Design review of a nanobody against nucleoside diphosphate kinase

This site on nucleoside diphosphate kinase posed a problem of mixed chemistry. Its helices presented acidic side chains alongside aromatic and aliphatic ones, and a nearby loop offered hydrophobic residues and exposed backbone. A binder had to cover the nonpolar surface without stranding the charged and polar groups around it. All structures and outcomes here were computed, and none was checked by experiment.

Target sequence: MATERTYIMVKPDGVERRLTGEIIRRFENRGLTLVGLKMLIPTRETAEKHYAVHNTKPFFGELVDFVTSGPVVAMVWEGPDAVKLTRQMIGATKPADALPGTIRGDFTCDMLLNLIHGSDAPETAAEEIALWFGENGLAR

Starting nanobody sequence: QVQLVESGGGLVRTGGSLRLSCAASGSGIRIYVLKWYRQAPGLQREWIATIIRRKPNRYASSVEGRFTGSRENEETVYLYLNNLEPEDTAVYYCEVFSPAEEASYWGQGTQVTVSS

Here is the predicted structure of the unmutated complex.
């Protein structure tokens, strides 16, 4: 059975909030398989490649500055329809719009920050996994 | 909504110093990236400093060595202006980025005037 992988990253604010364990718990309890996990402070080069689709946006520099401001937890999760499923579990981008039961809806009222990143499509997931983990960085 | 208020501007003589502050108001505010800009009359807004949580600050060459940023707490950042020159006369603005909204907030500015 073909299965899908997605890139998930607990962002610096989520790590500082000590939410990494709860995020892992939610995805495992949903039946997803963890296939990559590491904690790092991103380099500017990696962050710029991650946000390259936004490189003409006025906020590109701020995105890169933010994600490199502290430790992140990078993860790869596997399961049927994993990209869509994890984004539903994460919740709306603005925490005020995120429903109860989602990670963002349950854990933050912050007006500026939203804890976590999840790939928005299977194609971007493949690119993000390769960028953050390389060819040999996954456990499966 | 997040509101930013710059303060600490004023009139000083050449060689003087000022401390600007940028304070964010709202519930749960935690600033990770804050930038300082200035705009002199008739000129475009100029980037002068970036204050990043847990990282060294960055400065424009025009102010490096004279201006220093620092964080007071989660909601307030300072910019120390030293050895001020008349060409530093401008309205100074802070900008705070929201990853959640993919947008920036700006204050209304604080006037710095450096006299001979």
């Amino acid at each position: 059975m073909a299965t899908e992988r997605t890139y998930i990253m607990v962002k610096p604010d989520g790590v500082e909030r000590r939410l990494t364990g709860e995020i892992i718990r939610r995805f495992e309890n949903r039946g997803l398989t963890l296939v990559g996990l590491k904690m790092l402070i991103p380099t500017r080069e990696t962050a710029e490649k991650h946000y390259a689709v936004h490189n003409t946006k006025p906020f590109f520099g701020e995105l890169v500055d933010f994600v490199t401001s502290g430790p992140v937890v990078a993860m790869v999760w596997e399961g049927p329809d994993a990209v869509k499923l994890t984004r539903q579990m994460i919740g709306a981008t603005k925490p005020a719009d995120a429903l109860p039961g989602t990670i963002r809806g349950d854990f933050t009222c912050d007006m500026l920050l939203n804890l976590i990143h999840g790939s928005d499509a299977p194609e971007t997931a493949a690119e993000e996994i390769a960028l953050w983990f390389g060819e040999n960085g996954l456990a499966r | 909504q997040v509101q930013l208020v710059e303060s600490g501007g004023g009139l000083v003589r050449t060689g003087g110093s000022l401390r600007l502050s940028c304070a964010a108001s709202g519930s749960g505010i935690r600033i990770y990236v804050l930038k300082w800009y200035r705009q002199a009359p008739g000129l475009q807004r100029e980037w002068i400093a970036t204050i990043i949580r847990r990282k060294p600050n960055r400065y424009a060459s025009s102010v490096e060595g004279r201006f220093t940023g620092s964080r007071e707490n989660e909601e307030t950042v300072y910019l120390y202006l030293n050895n001020l020159e008349p060409e530093d006369t401008a309205v100074y603005y802070c900008e705070v980025f929201s990853p959640a909204e993919e947008a920036s907030y700006w204050g209304q500015g604080t006037q710095v005037t450096v006299s001979s």

Residues are numbered sequentially along each chain, not by an antibody scheme. In the starting model, the binder's CDR1 reached the target's Glu16, Phe66 and Met111 to Leu113. CDR2 faced Glu16, Asp65 and Ser69, while CDR3 ran from Phe59 to the loop around Leu112. Each step made substitutions in the working design, meaning the best binder up to that point, and was compared with it.

Step 1. Introducing V33P and R54E into the binder lowered its predicted affinity for the target. In CDR1, Val33 had rested against the target's Asp65 and Phe66, whereas proline met Phe66 and Ser69. In CDR2, Arg54 had formed a salt bridge with the target's Glu16, whereas glutamate lay by Gly70 and Pro71. The binder's Tyr32 also lost its hydrogen bond to Glu16. The backbone constraint of proline or an added acid near an acidic surface could have been responsible. Neither substitution was kept.

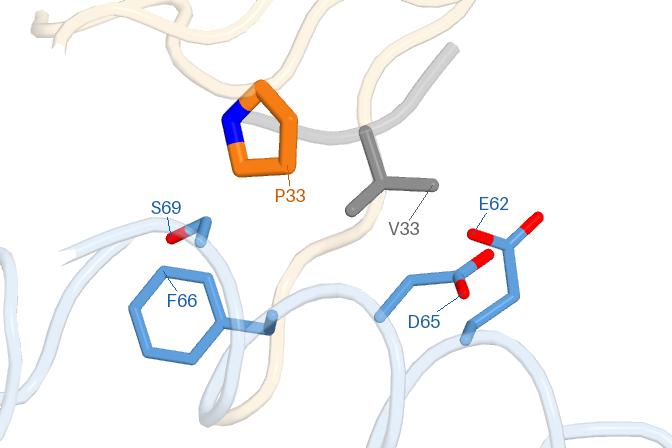
V33P near the target's Glu62, Asp65, Phe66 and Ser69, with the old side chain in gray, the new one in orange and target residues in blue. Each close-up shows one of several predicted models, with close polar atoms joined by dashes; the text follows the consensus of the predictions, so the two can differ.

Step 2. Variant R54Y gave a predicted loss of affinity. Tyrosine replaced the salt bridge to the target's Glu16 with a hydrogen bond, formed a backbone hydrogen bond with Ser69, and lay along Ser69, Gly70 and Pro71. Elsewhere, the binder's Val33 left the target's Phe66, and its Ile52 left Asp65. Accommodating the ring may have unsettled these neighbors, and arginine was retained.

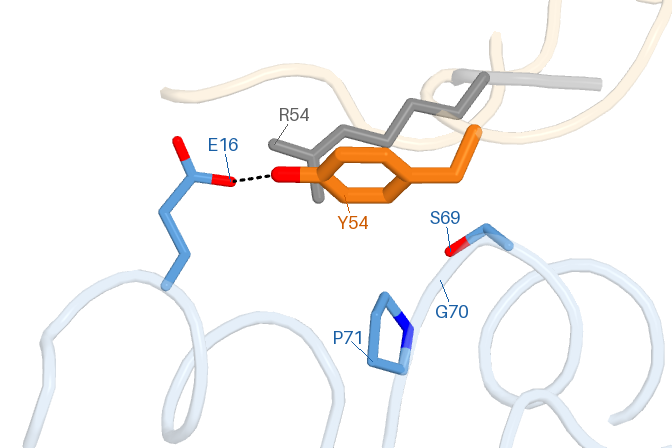
R54Y with the target's Glu16, Ser69, Gly70 and Pro71.

Step 3. With I52Y and E101G, the binder was predicted to hold the target less firmly. Ile52 in CDR2 had touched the target's Asp65 and Ser69, but tyrosine reached only Ser69. In CDR3, glycine gave up nearly all of the contact between Glu101 and the target's Lys94. The binder's Val33 and Lys55 also slipped off Phe66 and Ser69, respectively. An oversized ring or a more flexible CDR3 was a plausible cause, and both substitutions were dropped.

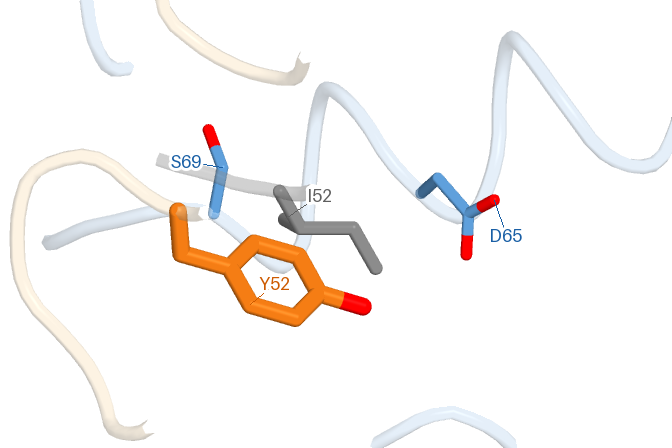
I52Y beside the target's Asp65 and Ser69.

Step 4. In silico, P99L reduced affinity for the target. Pro99 in CDR3 had sat against the target's Phe66 and Leu113. Leucine kept that packing, added Leu63 and made a backbone hydrogen bond with Leu112. However, the binder's Ser98 lost its own bond to the Leu112 backbone, Ile52 left Asp65, and Arg54 lost its salt bridge. Proline probably held the loop in a shape that suited its neighbors, and it stayed in the working design.

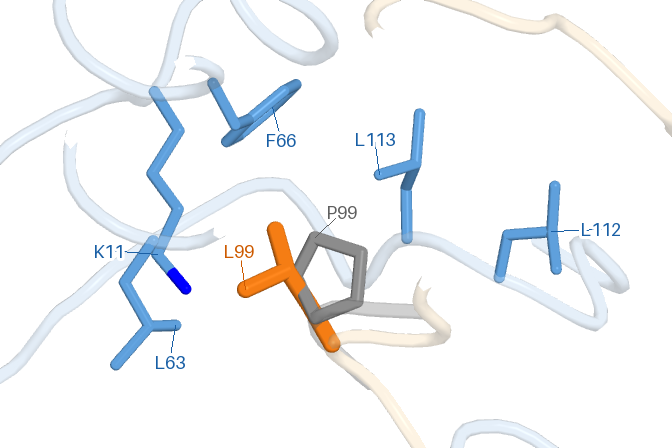
P99L among the target's Leu63, Phe66, Leu112 and Leu113.

Step 5. Introducing A100Y lowered the binder's predicted affinity. Ala100 in CDR3 had nestled against the target's Leu112, Leu113 and Asn114, with a backbone hydrogen bond to Leu112. Tyrosine extended to Lys94, Pro95 and Met111 and bonded to the backbone of Asp110 and Met111, but the Leu112 bond disappeared. The binder's Val33, Arg54 and Lys55 lost contacts as well. A small side chain seemed to allow a closer backbone pairing, so alanine remained.

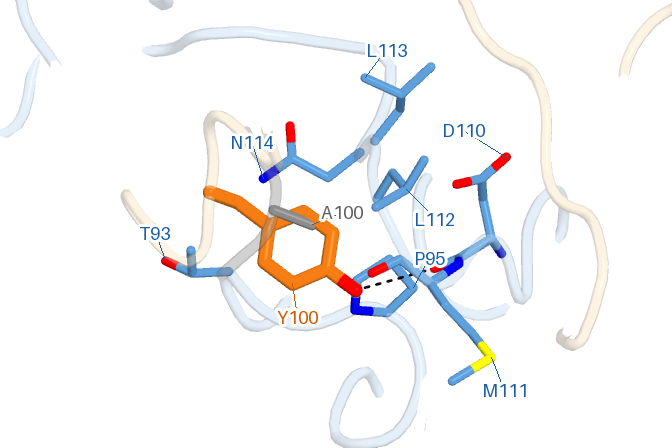
A100Y with the target's Thr93, Pro95 and Asp110 to Asn114.

Step 6. Variant Y32R with A100R showed a large predicted loss of affinity. Tyr32 in CDR1 had covered the target's Pro12, Asp13, Phe66 and Leu113 and hydrogen bonded to Glu16. Arginine there made a salt bridge with Glu16 and bonded to Ser69, but no longer reached Leu113. The binder's Arg100 bonded to the target's backbone at Thr93, Thr108 and Asp110, while both it and Ser98 lost their bonds to Leu112. The new polar contacts apparently could not replace the original fit, although the blame could not be divided between the substitutions. Both were discarded.

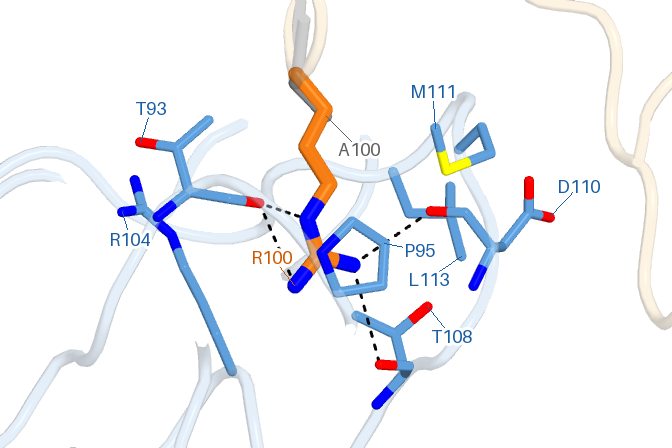
A100R with the target's Thr93, Pro95, Thr108, Asp110 and Met111.

Step 7. With E102Y, the binder held the target more firmly in the prediction. Glu102 in CDR3 had touched only the target's Phe59, whereas tyrosine lay against His54, Phe59 and Leu63. The binder's Arg30 also gained a hydrogen bond from its backbone to the target's Asp110. An aromatic ring likely suited this largely nonpolar patch better than a carboxylate, which is costly to strip of water. E102Y entered the working design.

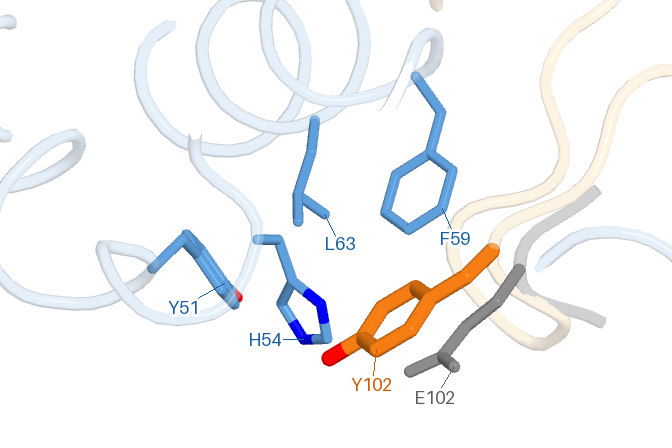
E102Y with the target's Tyr51, His54, Phe59 and Leu63.

Step 8. In silico, S27M and Y105F left affinity about the same. Ser27 in CDR1 had only grazed the target's loop, while methionine settled against Cys109 and Met111 and made a backbone hydrogen bond with the latter. Phenylalanine at CDR3 position 105 met the target's Leu112 just as tyrosine had, suggesting that the ring supplied this contact. The added contacts brought no evident benefit, and the working design was unchanged.

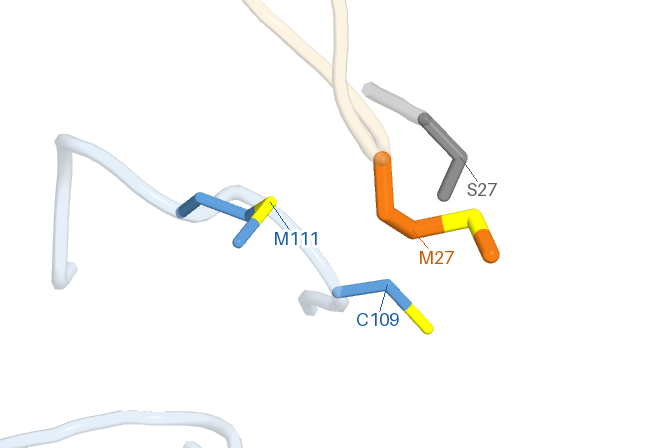
S27M beside the target's Cys109 and Met111.

Step 9. Introducing R54Q and S104H kept predicted affinity roughly level. Glutamine gave up the Arg54 salt bridge to the target's Glu16 and only brushed Ser69. In CDR3, Ser104 had scarcely reached the target's Glu62, whereas histidine hydrogen bonded to it and touched Phe59. Either a gain offset a loss or neither mattered much, so the missing salt bridge was not necessarily what had hurt the earlier variants at position 54. The pair was not carried forward.

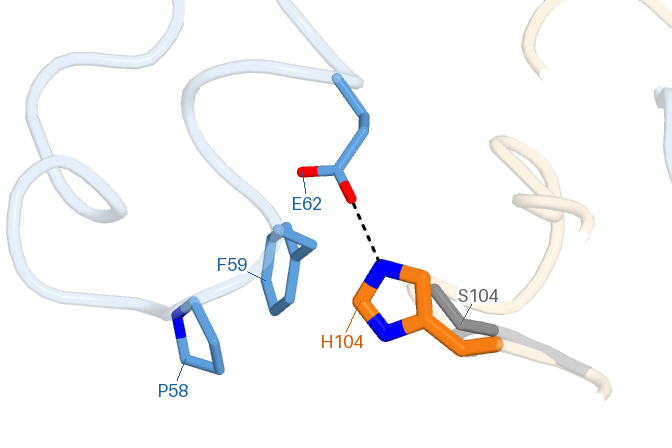
S104H with the target's Pro58, Phe59 and Glu62.

Step 10. Variant R30G with F97S produced a large predicted drop in affinity. Arg30 in CDR1 had formed a salt bridge with the target's Glu16 and leaned on Leu113, while Phe97 in CDR3 had covered Phe59, Glu62 and Leu63. The variant could not be placed on the target reliably, so its contacts were unknown. Removing a charge pair and an aromatic anchor together probably left too little to locate the binder, though their separate importance was unresolved. Both original residues stayed.

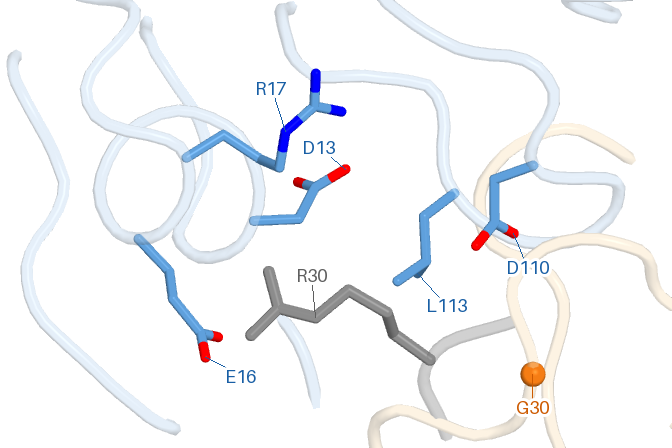
The site of R30G, with the target's Asp13, Glu16, Arg17, Asp110 and Leu113.

Step 11. With Y32L, the binder was expected to hold the target less firmly. Leucine still touched the target's Pro12, Asp13 and Phe66, but lost tyrosine's contact with Leu113 and its hydrogen bond to Glu16. The binder's Arg30 also left Leu113, and its Val33 left Glu62 and Phe66. Like arginine in step 6, leucine failed to span the patch, which suggested a need for a broad ring, perhaps with a polar group. It was rejected.

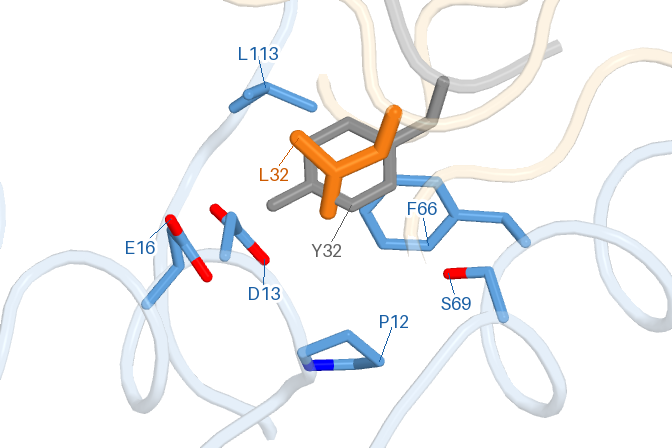
Y32L with the target's Pro12, Asp13, Glu16, Phe66 and Leu113.

Step 12. In silico, Y32W and S104N raised affinity for the target. Tryptophan preserved tyrosine's contacts with the target's Pro12, Asp13, Phe66 and Leu113, lay against Glu16, and hydrogen bonded to Ser69 instead of Glu16. Asparagine bonded to the target's Glu62, which Ser104 had hardly reached, while the binder's Val33 lost contact with Asp65. The wide indole and the amide donor both looked well matched to their surroundings, but neither was tested alone. Both joined the working design.

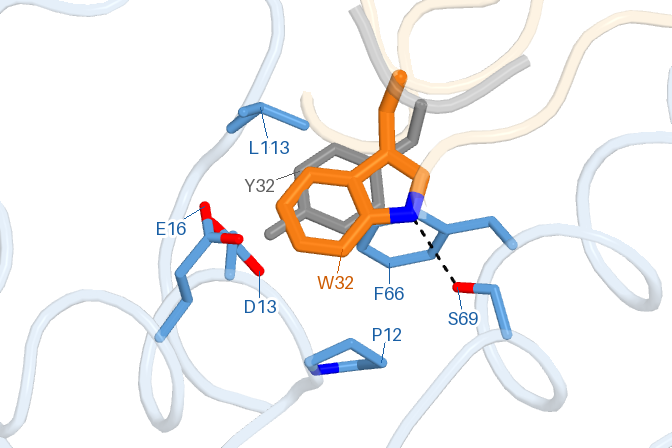
Y32W with the target's Pro12, Asp13, Glu16, Phe66, Ser69 and Leu113.

Step 13. Introducing I52V and R53K into CDR2 raised predicted affinity. Valine kept isoleucine's contact with the target's Asp65, and lysine kept arginine's salt bridge to Glu16 with less packing against it. The clearer change was at the binder's Lys55, which gained a salt bridge to Asp65 and a hydrogen bond and packing with Thr68. The binder's Val96 meanwhile left the target's Leu112. Slimmer side chains may have let CDR2 settle more favorably, and the substitutions were carried forward together.

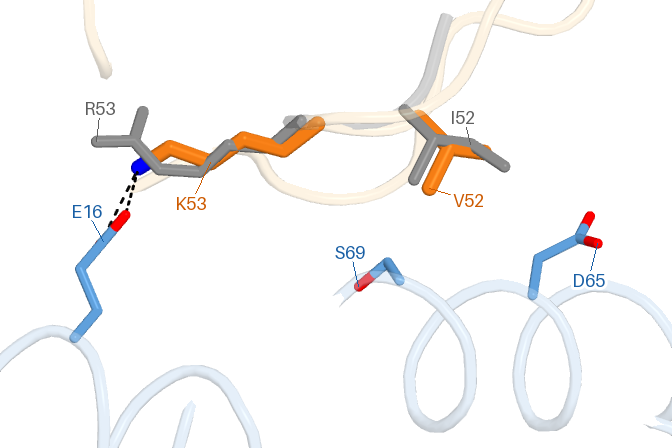
R53K and I52V with the target's Glu16, Asp65 and Ser69.

Step 14. Variant I29V was predicted to bind about as well as the working design. At this CDR1 position, valine touched the target's Met111 and Leu112 just as isoleucine had. The extra carbon of isoleucine seemed to contribute little, but with no gain from removing it, Ile29 stayed.

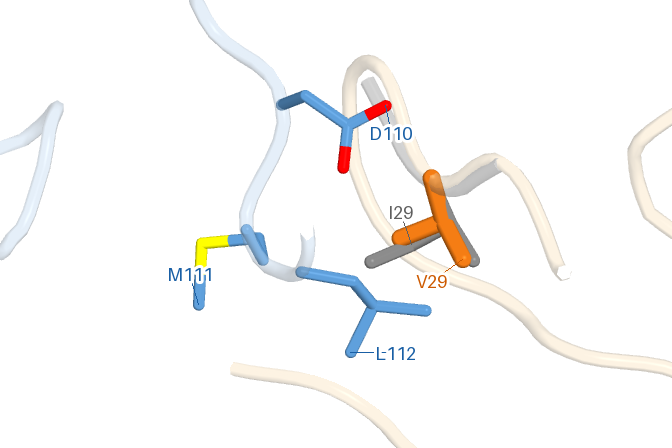
I29V beside the target's Asp110, Met111 and Leu112.

Step 15. With I29H and K55S, the modelled binder held the target about as firmly as before. Histidine kept isoleucine's contacts with the target's Met111 and Leu112 and added a hydrogen bond to the Met111 backbone. Serine lost the bonds from Lys55 to the target's Asp65 and Thr68 and only skimmed Ser69, but it also removed a positive charge near the target's Arg44. The binder's Val96 regained Leu112. These effects may have cancelled, leaving the value of Lys55 uncertain, and neither substitution was adopted.

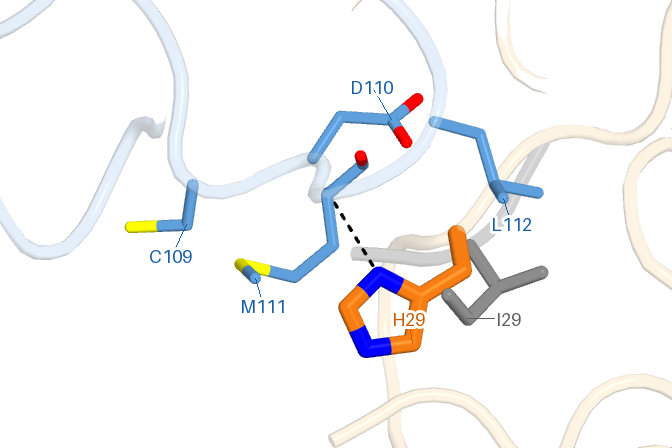
I29H with the target's Cys109, Asp110, Met111 and Leu112.

The best design overall emerged from step 13 and carried Y32W, I52V, R53K, E102Y and S104N. It was predicted to bind far better than the starting nanobody, and its interface was modelled with confidence.

Final nanobody sequence: QVQLVESGGGLVRTGGSLRLSCAASGSGIRIWVLKWYRQAPGLQREWIATIVKRKPNRYASSVEGRFTGSRENEETVYLYLNNLEPEDTAVYYCEVFSPAEYANYWGQGTQVTVSS

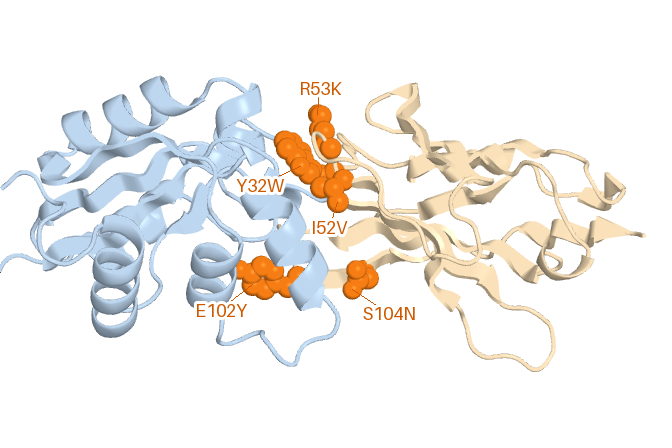
The whole final complex, with the target in pale blue, the binder in pale orange and the side chains that differ from the start as orange spheres.

The predictions favored aromatic cover for the target's nonpolar patches. At binder position 32, that meant tyrosine or tryptophan spanning the target's Pro12, Phe66 and Leu113. Over the target's Phe59 and Leu63, it meant the binder's Phe97 and Tyr102, the latter being the only improvement traced to a single substitution. Against the target's Leu112 to Asn114, they favored the binder's compact Pro99 and Ala100, with Ser98 and Ala100 bonded to the Leu112 backbone.

Around this core, the favored design met the target's Glu16 with basic residues at binder positions 30, 53 and 54, Asp65 with Lys55 and Arg58, and Glu62 with a hydrogen bond donor at position 104. It also had a small aliphatic residue at position 52. Most of this support came from combined substitutions or untested contacts, and positions 27, 29, 54, 55 and 105 each accepted a change in some variant with little predicted effect. The predictions argued against bulk at 99 and 100, tyrosine at 54, leucine at 32, and stripping Arg30 and Phe97 together. New contacts generally went unrewarded when they came at the expense of the fit around Phe66 and the Leu112 backbone.